User: How does a small protein grip a surface of helices and loops where oily side chains lie among charges of both signs? The target is a muconolactone isomerase domain-containing protein from Actinomycetes, and the binder is an 84-residue minibinder.

Target: MRKFLAVGHHGPVDPELGLRIADVAVDWISAKLADGTFDCLYSMAGGGRLIVANVADEETLLEMLRAAPDAPREWTLTELFDGIEVIRNYVASMRP

Starting binder: MLEKVKKLIEEDDGYNLGQVLYVIAHENPEEKDEILKEIAKEIAKNPELKEKAKKQLKEVIEDYSSEKAREMAKELLELLEEIQ

Predicted structure:
Amino acid sequence: MRKFLAVGHHGPVDPELGLRIADVAVDWISAKLADGTFDCLYSMAGGGRLIVANVADEETLLEMLRAAPDAPREWTLTELFDGIEVIRNYVASMRP
Amino acid sequence: MLEKVKKLIEEDDGYNLGQVLYVIAHENPEEKDEILKEIAKEIAKNPELKEKAKKQLKEVIEDYSSEKAREMAKELLELLEEIQ
């Protein structure tokens, strides 16, 4: 499993439409948090979502996001690594 | 929902256009095709609105996250292309 940061912007949500899909959206998000697929999901100021996800690859994550009821249209994906592990591997690589 | 679809097309609001299409399909699974036919007929009455709709629906089909919204957008686009 690889870890990705996904950031997607969408701007303001139409209030009526937001209300009508709220339960579906919450259920979808809650399921992904509960099974460990998402480490977190946040709404961003100004309209958008920030997700940290555990998936096999970028294509799998994008297909999953395409199933979301109110996901943003465009996503920026960045692969994440454990910061301490990265530092420790760098230190190990410098040893004679 | 018809007037909301028209307003969202007029305002170039692609995110909420995809949302309203999702809501239509989710809430009306057995009537969605008839609802889209009614929407297409109303949009087609205004040639300027029809061309804006076609452009925005193509963007939803290509870029929107929700498969349900994309499928609805594809059906609506096909209906608009059939109406003269």

Model: It has to cover nonpolar patches while giving nearby polar groups suitable partners. Here the binder's second helix lies against the target's L17, R20, I21 and V24, while a binder loop runs beside target residues A71 to W75. All structures and outcomes here are computed, with no measured affinity behind them.

User: For binding to the target, is the M1→E/L8→E design an upgrade or a downgrade?

Model: A large predicted downgrade. The binder's M1 rests on the target's L17 and R20, and its L8 grazes that same leucine. With both glutamates, no reliable pose emerges. Charges may be unwelcome beside this oily patch, though neither change is tested alone.

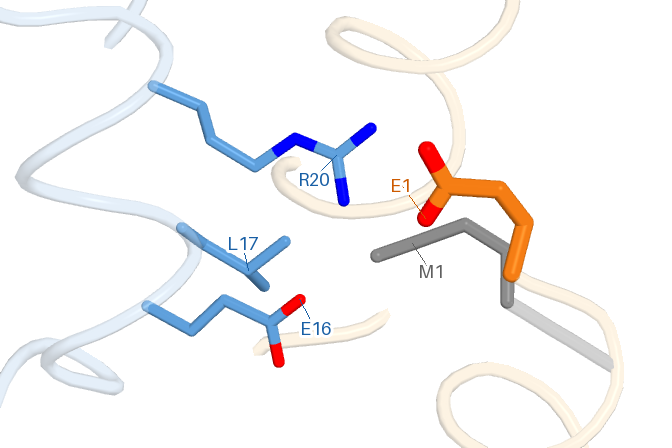
M1→E, laid onto the earlier design's pose near target E16, L17 and R20, with the old side chain gray, the new one orange and target residues blue. Only one of the repeated predictions is pictured each time, with dashes for its possible hydrogen bonds; the text counts only contacts that most of the models share.

User: Following Y15→E/Q19→F, how does the binder compare with the running best?

Model: It is predicted to bind worse. In the second helix, Y15 touches the target's H10 and hydrogen-bonds to its D70 backbone, while Q19 lies against target L17 and D70. The new design's placement is uncertain. Repulsion from that aspartate or crowding by the phenylalanine could be responsible.

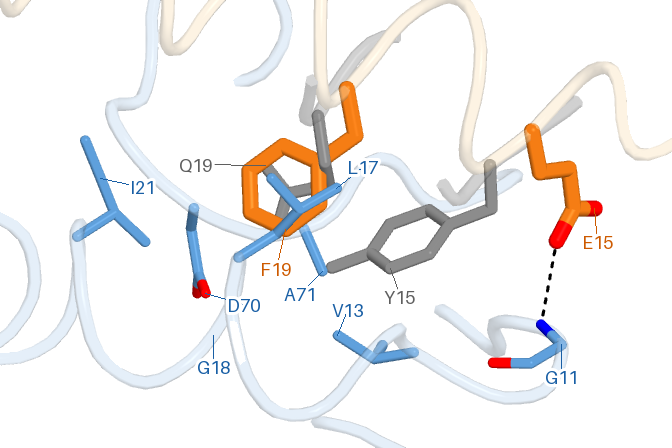
Y15→E/Q19→F near target V13, L17, I21 and D70.

User: Does Y15→F/Y64→Q sacrifice binding strength?

Model: No, predicted strength improves, and this becomes the running best. Without the hydroxyl, the binder's F15 loses its hydrogen bond but packs against target H10, D70, A71 and P72. In the binder's loop, Y64 leans on the target's R73, whereas Q64 makes a backbone-to-backbone hydrogen bond with it. A closer fit to the target's loops may explain the gain, which belongs to the pair.

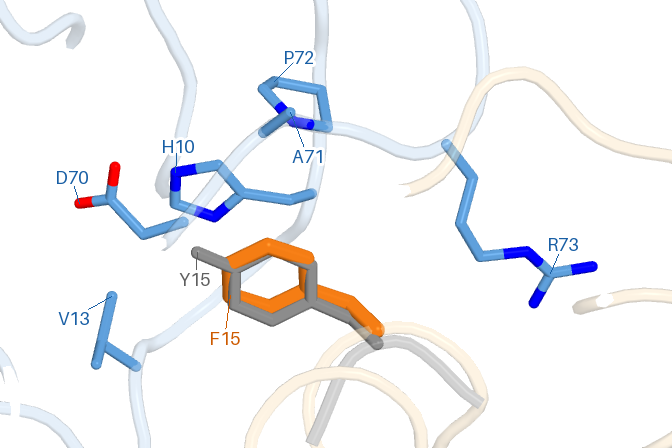
Y15→F among target H10, D70, A71 and P72.

User: Does the K4→R design hold on to the target more tightly?

Model: Seemingly not; its predicted grip loosens sharply. K4, in the binder's first helix, forms salt bridges with target D14 and E16 and touches L17. Arginine keeps the charge yet yields no dependable pose, so its broader, flatter tip may fit poorly.

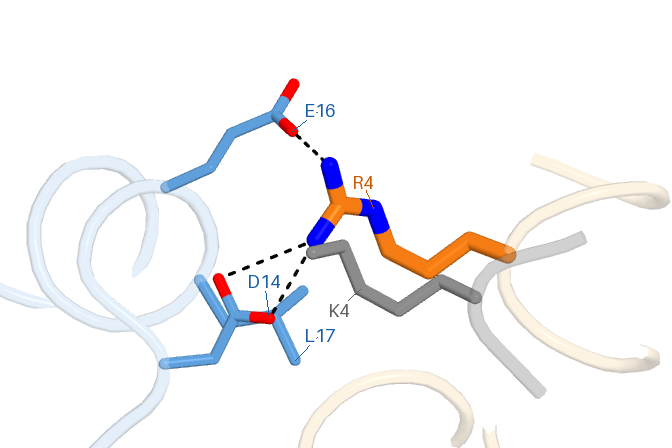
K4→R beside target D14, E16 and L17.

User: Where does Q19→W/D63→Q stand relative to the running best?

Model: Far behind in predicted binding. The binder's Q19 sits against target L17, I21 and D70, and its loop residue D63 forms a salt bridge with target R73. The new complex cannot be modelled with confidence. Tryptophan may be too bulky, the lost charge may matter, or both.

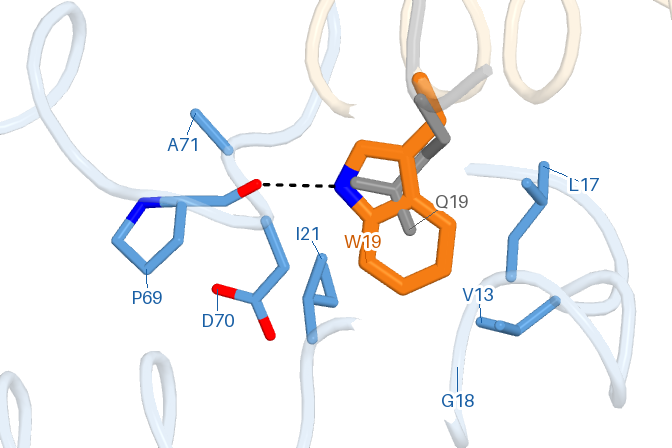
Q19→W near target L17, I21, P69 and D70.

User: Does E59→G leave binding intact?

Model: Yes, predicted binding is essentially untouched. E59, in the binder's fourth helix, also forms a salt bridge with the target's R73, which glycine hardly reaches. That bridge appears dispensable, perhaps because the binder's D63 remains. The running best keeps E59.

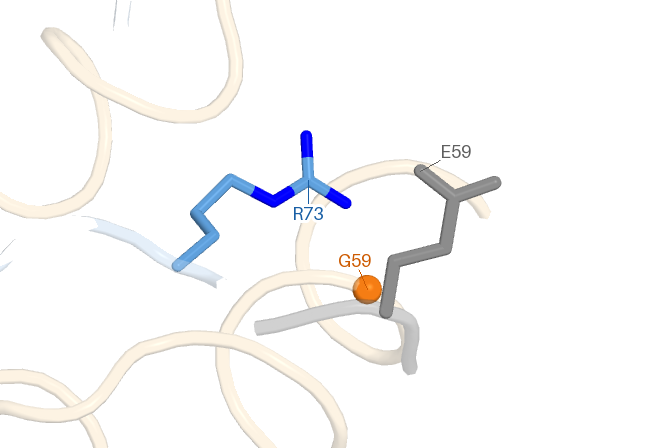
E59→G beside target R73.

User: Is E67→W an upgrade or a downgrade?

Model: Neither; it is a predicted sideways move and is not kept. In the binder's fifth helix, both residues make a backbone-to-backbone hydrogen bond with target R66. Tryptophan adds packing against target E63 and R66, but the extra contact brings no evident benefit.

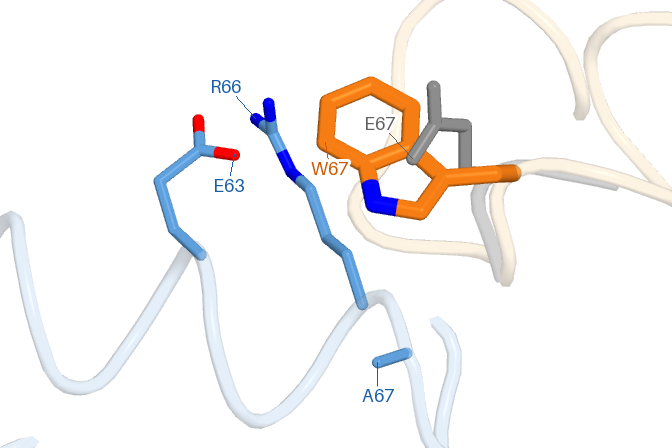
E67→W near target E63, R66 and A67.

User: Following S66→I, how does the binder compare with the running best?

Model: It is predicted to bind far worse. S66, in the binder's loop, only brushes target R66, A68 and A71, yet isoleucine leaves no trustworthy pose. Those light contacts do not explain the loss. A bulky, branched side chain might crowd the target or distort the loop.

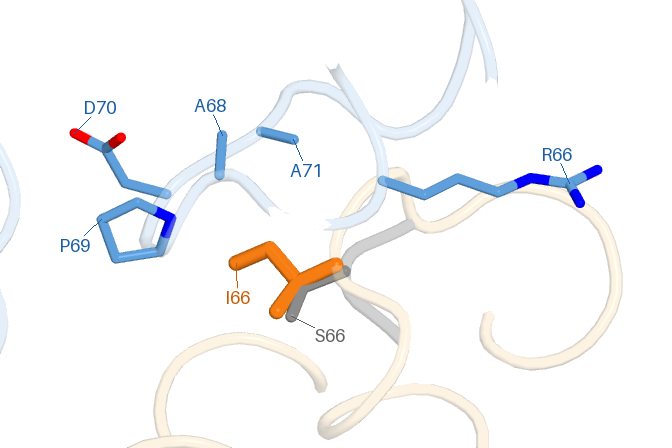
S66→I, laid onto the earlier design's pose near target R66, A68 and A71.

User: Does E59→D sacrifice binding strength?

Model: No, predicted strength is preserved. The shorter aspartate still forms the salt bridge with target R73, so exact reach seems unimportant. With no clear gain, E59 stays.

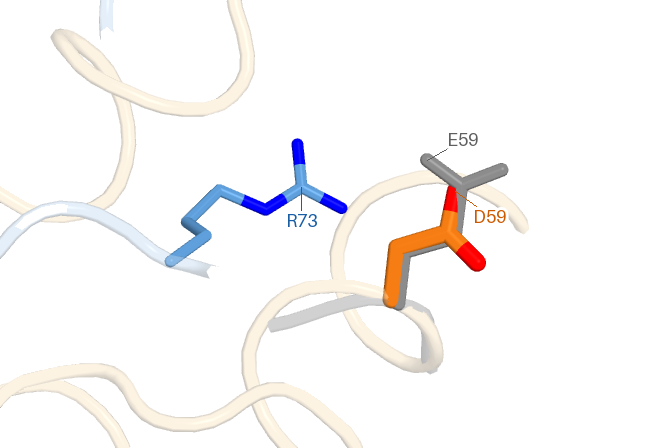
E59→D next to target R73.

User: Does the E59→L design hold on more tightly?

Model: Seemingly not; its modelled grip stays similar. Leucine trades the salt bridge for packing against target R73. The position apparently tolerates quite different sizes and charges, and the running best is unchanged.

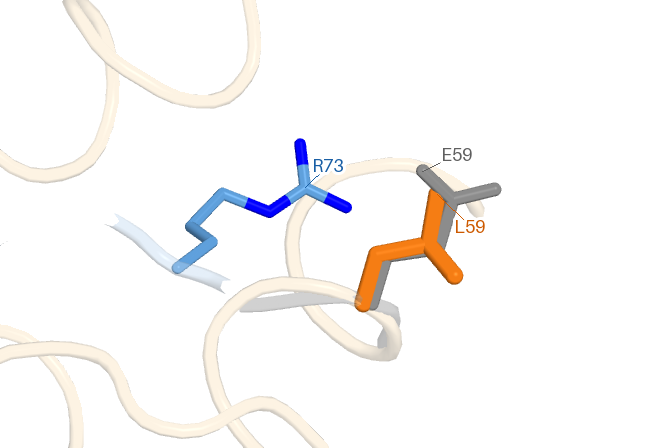
E59→L with target R73.

User: Where does E27→Q stand relative to the running best?

Model: Behind it in predicted binding. E27, at the end of the binder's second helix, forms a salt bridge with target R20. Glutamine is similar in size but neutral, and hydrogen-bonds to that arginine's backbone instead. This charge pair seems to contribute, unlike the one at binder position 59.

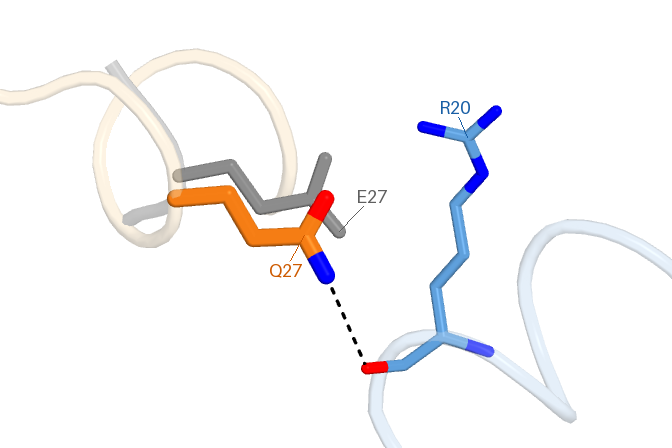
E27→Q beside target R20.

User: Does V23→A leave binding intact?

Model: No, it severely impairs predicted binding. From the second helix, V23 nestles among target L17, R20 and I21. With alanine the binder has no well-defined placement, suggesting that valine's methyl groups fill an important space on this patch.

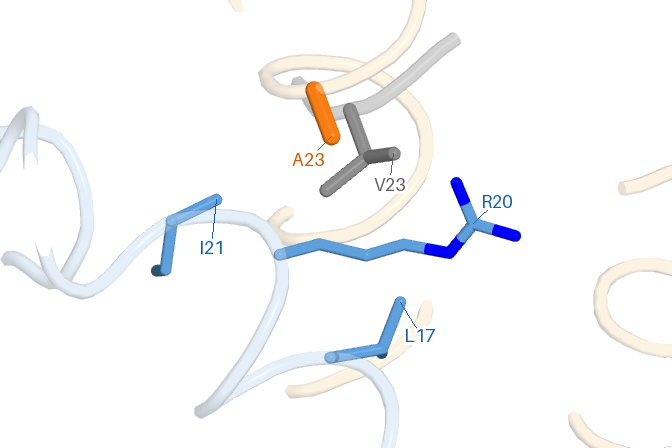
V23→A among target L17, R20 and I21.

User: Is L8→M/F15→L an upgrade or a downgrade?

Model: A large downgrade in the predictions. The binder's L8 only skims target L17, while its F15 ring lies against target H10, D70, A71 and P72. No convincing pose remains. Losing the flat ring is a plausible cause, but the methionine could contribute too.

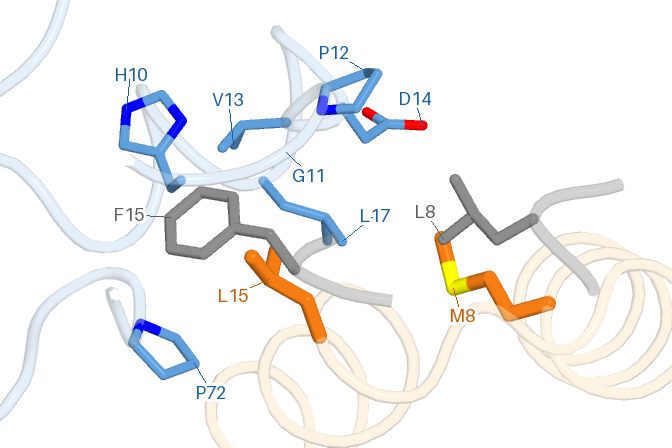
L8→M/F15→L near target H10, V13, L17 and P72.

User: Following Q19→V, how does the binder compare with the running best?

Model: It is predicted to bind better and becomes the running best. Valine meets the same target residues as glutamine: L17, I21 and D70. Nearby, the binder's F15 and N16 gain packing against target V13, although some other contacts are lost. A compact nonpolar side chain probably suits the leucine and isoleucine better than an amide does.

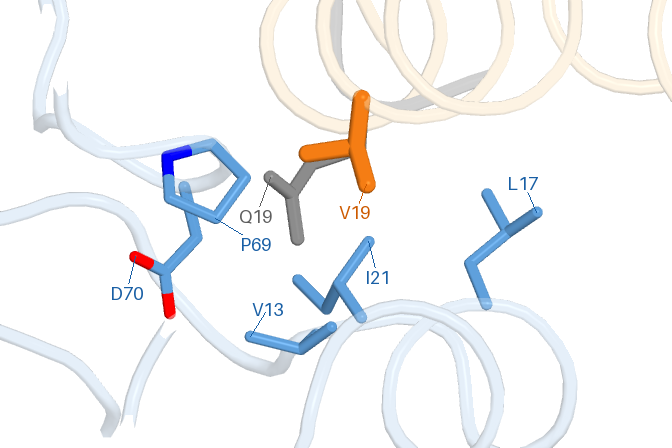
Q19→V among target L17, I21 and D70.

User: Does K4→N sacrifice binding strength?

Model: Yes, a great deal of predicted strength goes. The short, neutral asparagine loses lysine's salt bridges to target D14 and E16 and makes only glancing contact with D14 and L17. Given the arginine result, this spot seems to need lysine's shape as well as its charge.

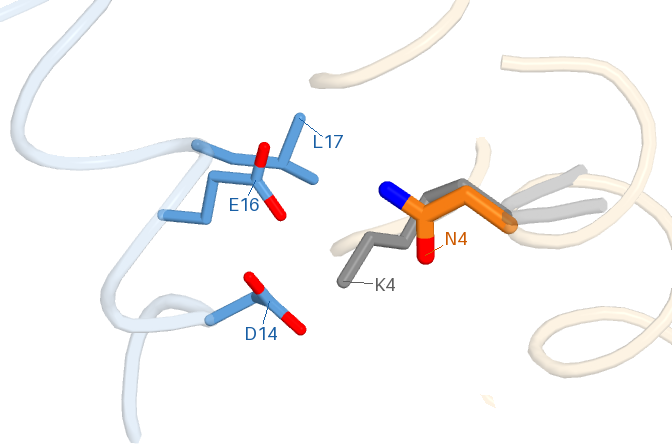
K4→N near target D14, E16 and L17.

User: Does the Y22→M design hold on more tightly?

Model: Seemingly not; its predicted grip is much looser. Tyrosine and methionine both pack against target I21 and P69 from the second helix, so the contacts alone do not explain it. A rigid ring may cover the proline better than a flexible chain can.

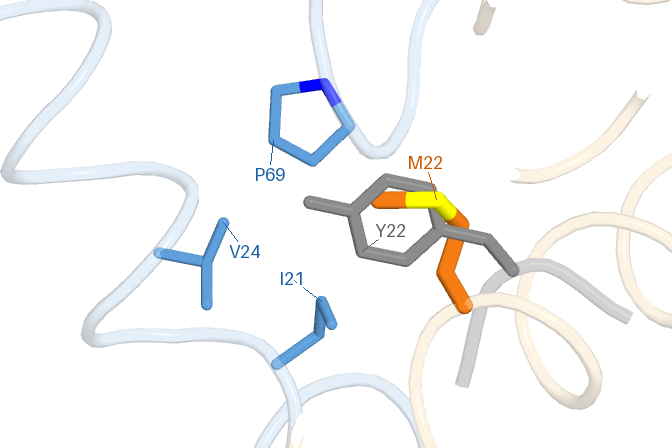
Y22→M beside target I21, V24 and P69.

User: Where does V19→N/D63→K stand relative to the running best?

Model: Far behind, as predicted binding goes. The binder's N19 keeps contact with target L17 and I21 but loses D70, and puts a polar group on an oily surface. Its K63 still touches target R73, with a like charge replacing the salt bridge, and the bridge from binder E59 disappears too. Either change could account for the loss.

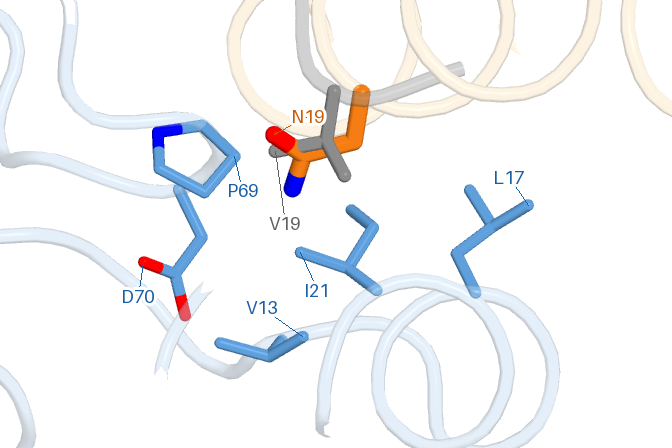
V19→N near target L17, I21 and D70.

User: Does R70→H leave binding intact?

Model: Yes, and it improves predicted binding, so it is carried forward. In the binder's fifth helix, R70 packs against the target's R66, putting positive charges close together. Histidine, usually neutral, keeps the packing and adds a hydrogen bond, probably turning repulsion into attraction. The binder's Q64 also shifts its hydrogen bonding from target R66 to the backbone of target W75.

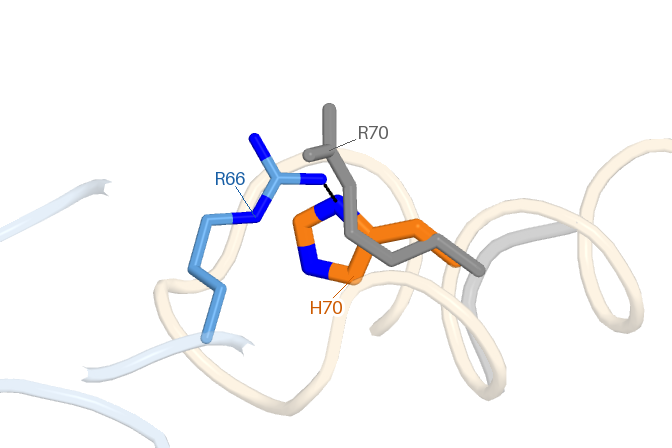
R70→H beside target R66.

User: Which design is best overall?

Model: The one carrying Y15→F/Q19→V/Y64→Q/R70→H. It is predicted to bind far better than the start, with a confidently modelled interface.

Final binder: MLEKVKKLIEEDDGFNLGVVLYVIAHENPEEKDEILKEIAKEIAKNPELKEKAKKQLKEVIEDQSSEKAHEMAKELLELLEEIQ

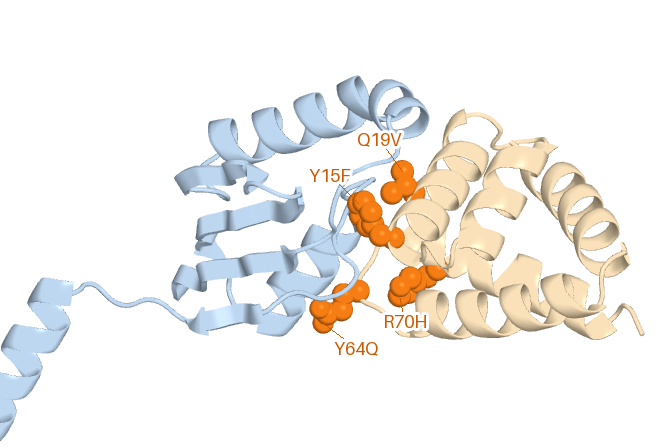
The whole final complex, with the target pale blue, the binder pale orange and side chains that differ from the start as orange spheres.

User: What does this target want from a binder?

Model: The predictions favor a closely fitted second helix over the target's L17, R20, I21 and P69, with compact valines at binder positions 19 and 23 and an aromatic ring at 22. They also favor binder F15 against the target's loops together with Q64 along its R73 to W75 stretch, a combination supported only as a pair.

Around that core, they favor binder K4 for the target's D14 and E16, binder E27 for its R20, and histidine over arginine at binder position 70, facing its R66. Keeping binder M1, L8 and D63 is prudent, although each is changed only alongside another residue. Binder position 59 is permissive, and 67 accepts tryptophan without gain.

The predictions argue against shrinking binder V23, replacing Y22 with a flexible chain, swapping K4 even for arginine, neutralizing E27 or putting isoleucine in place of S66. Large rings or asparagine at binder position 19 also look risky, though that evidence comes from paired changes.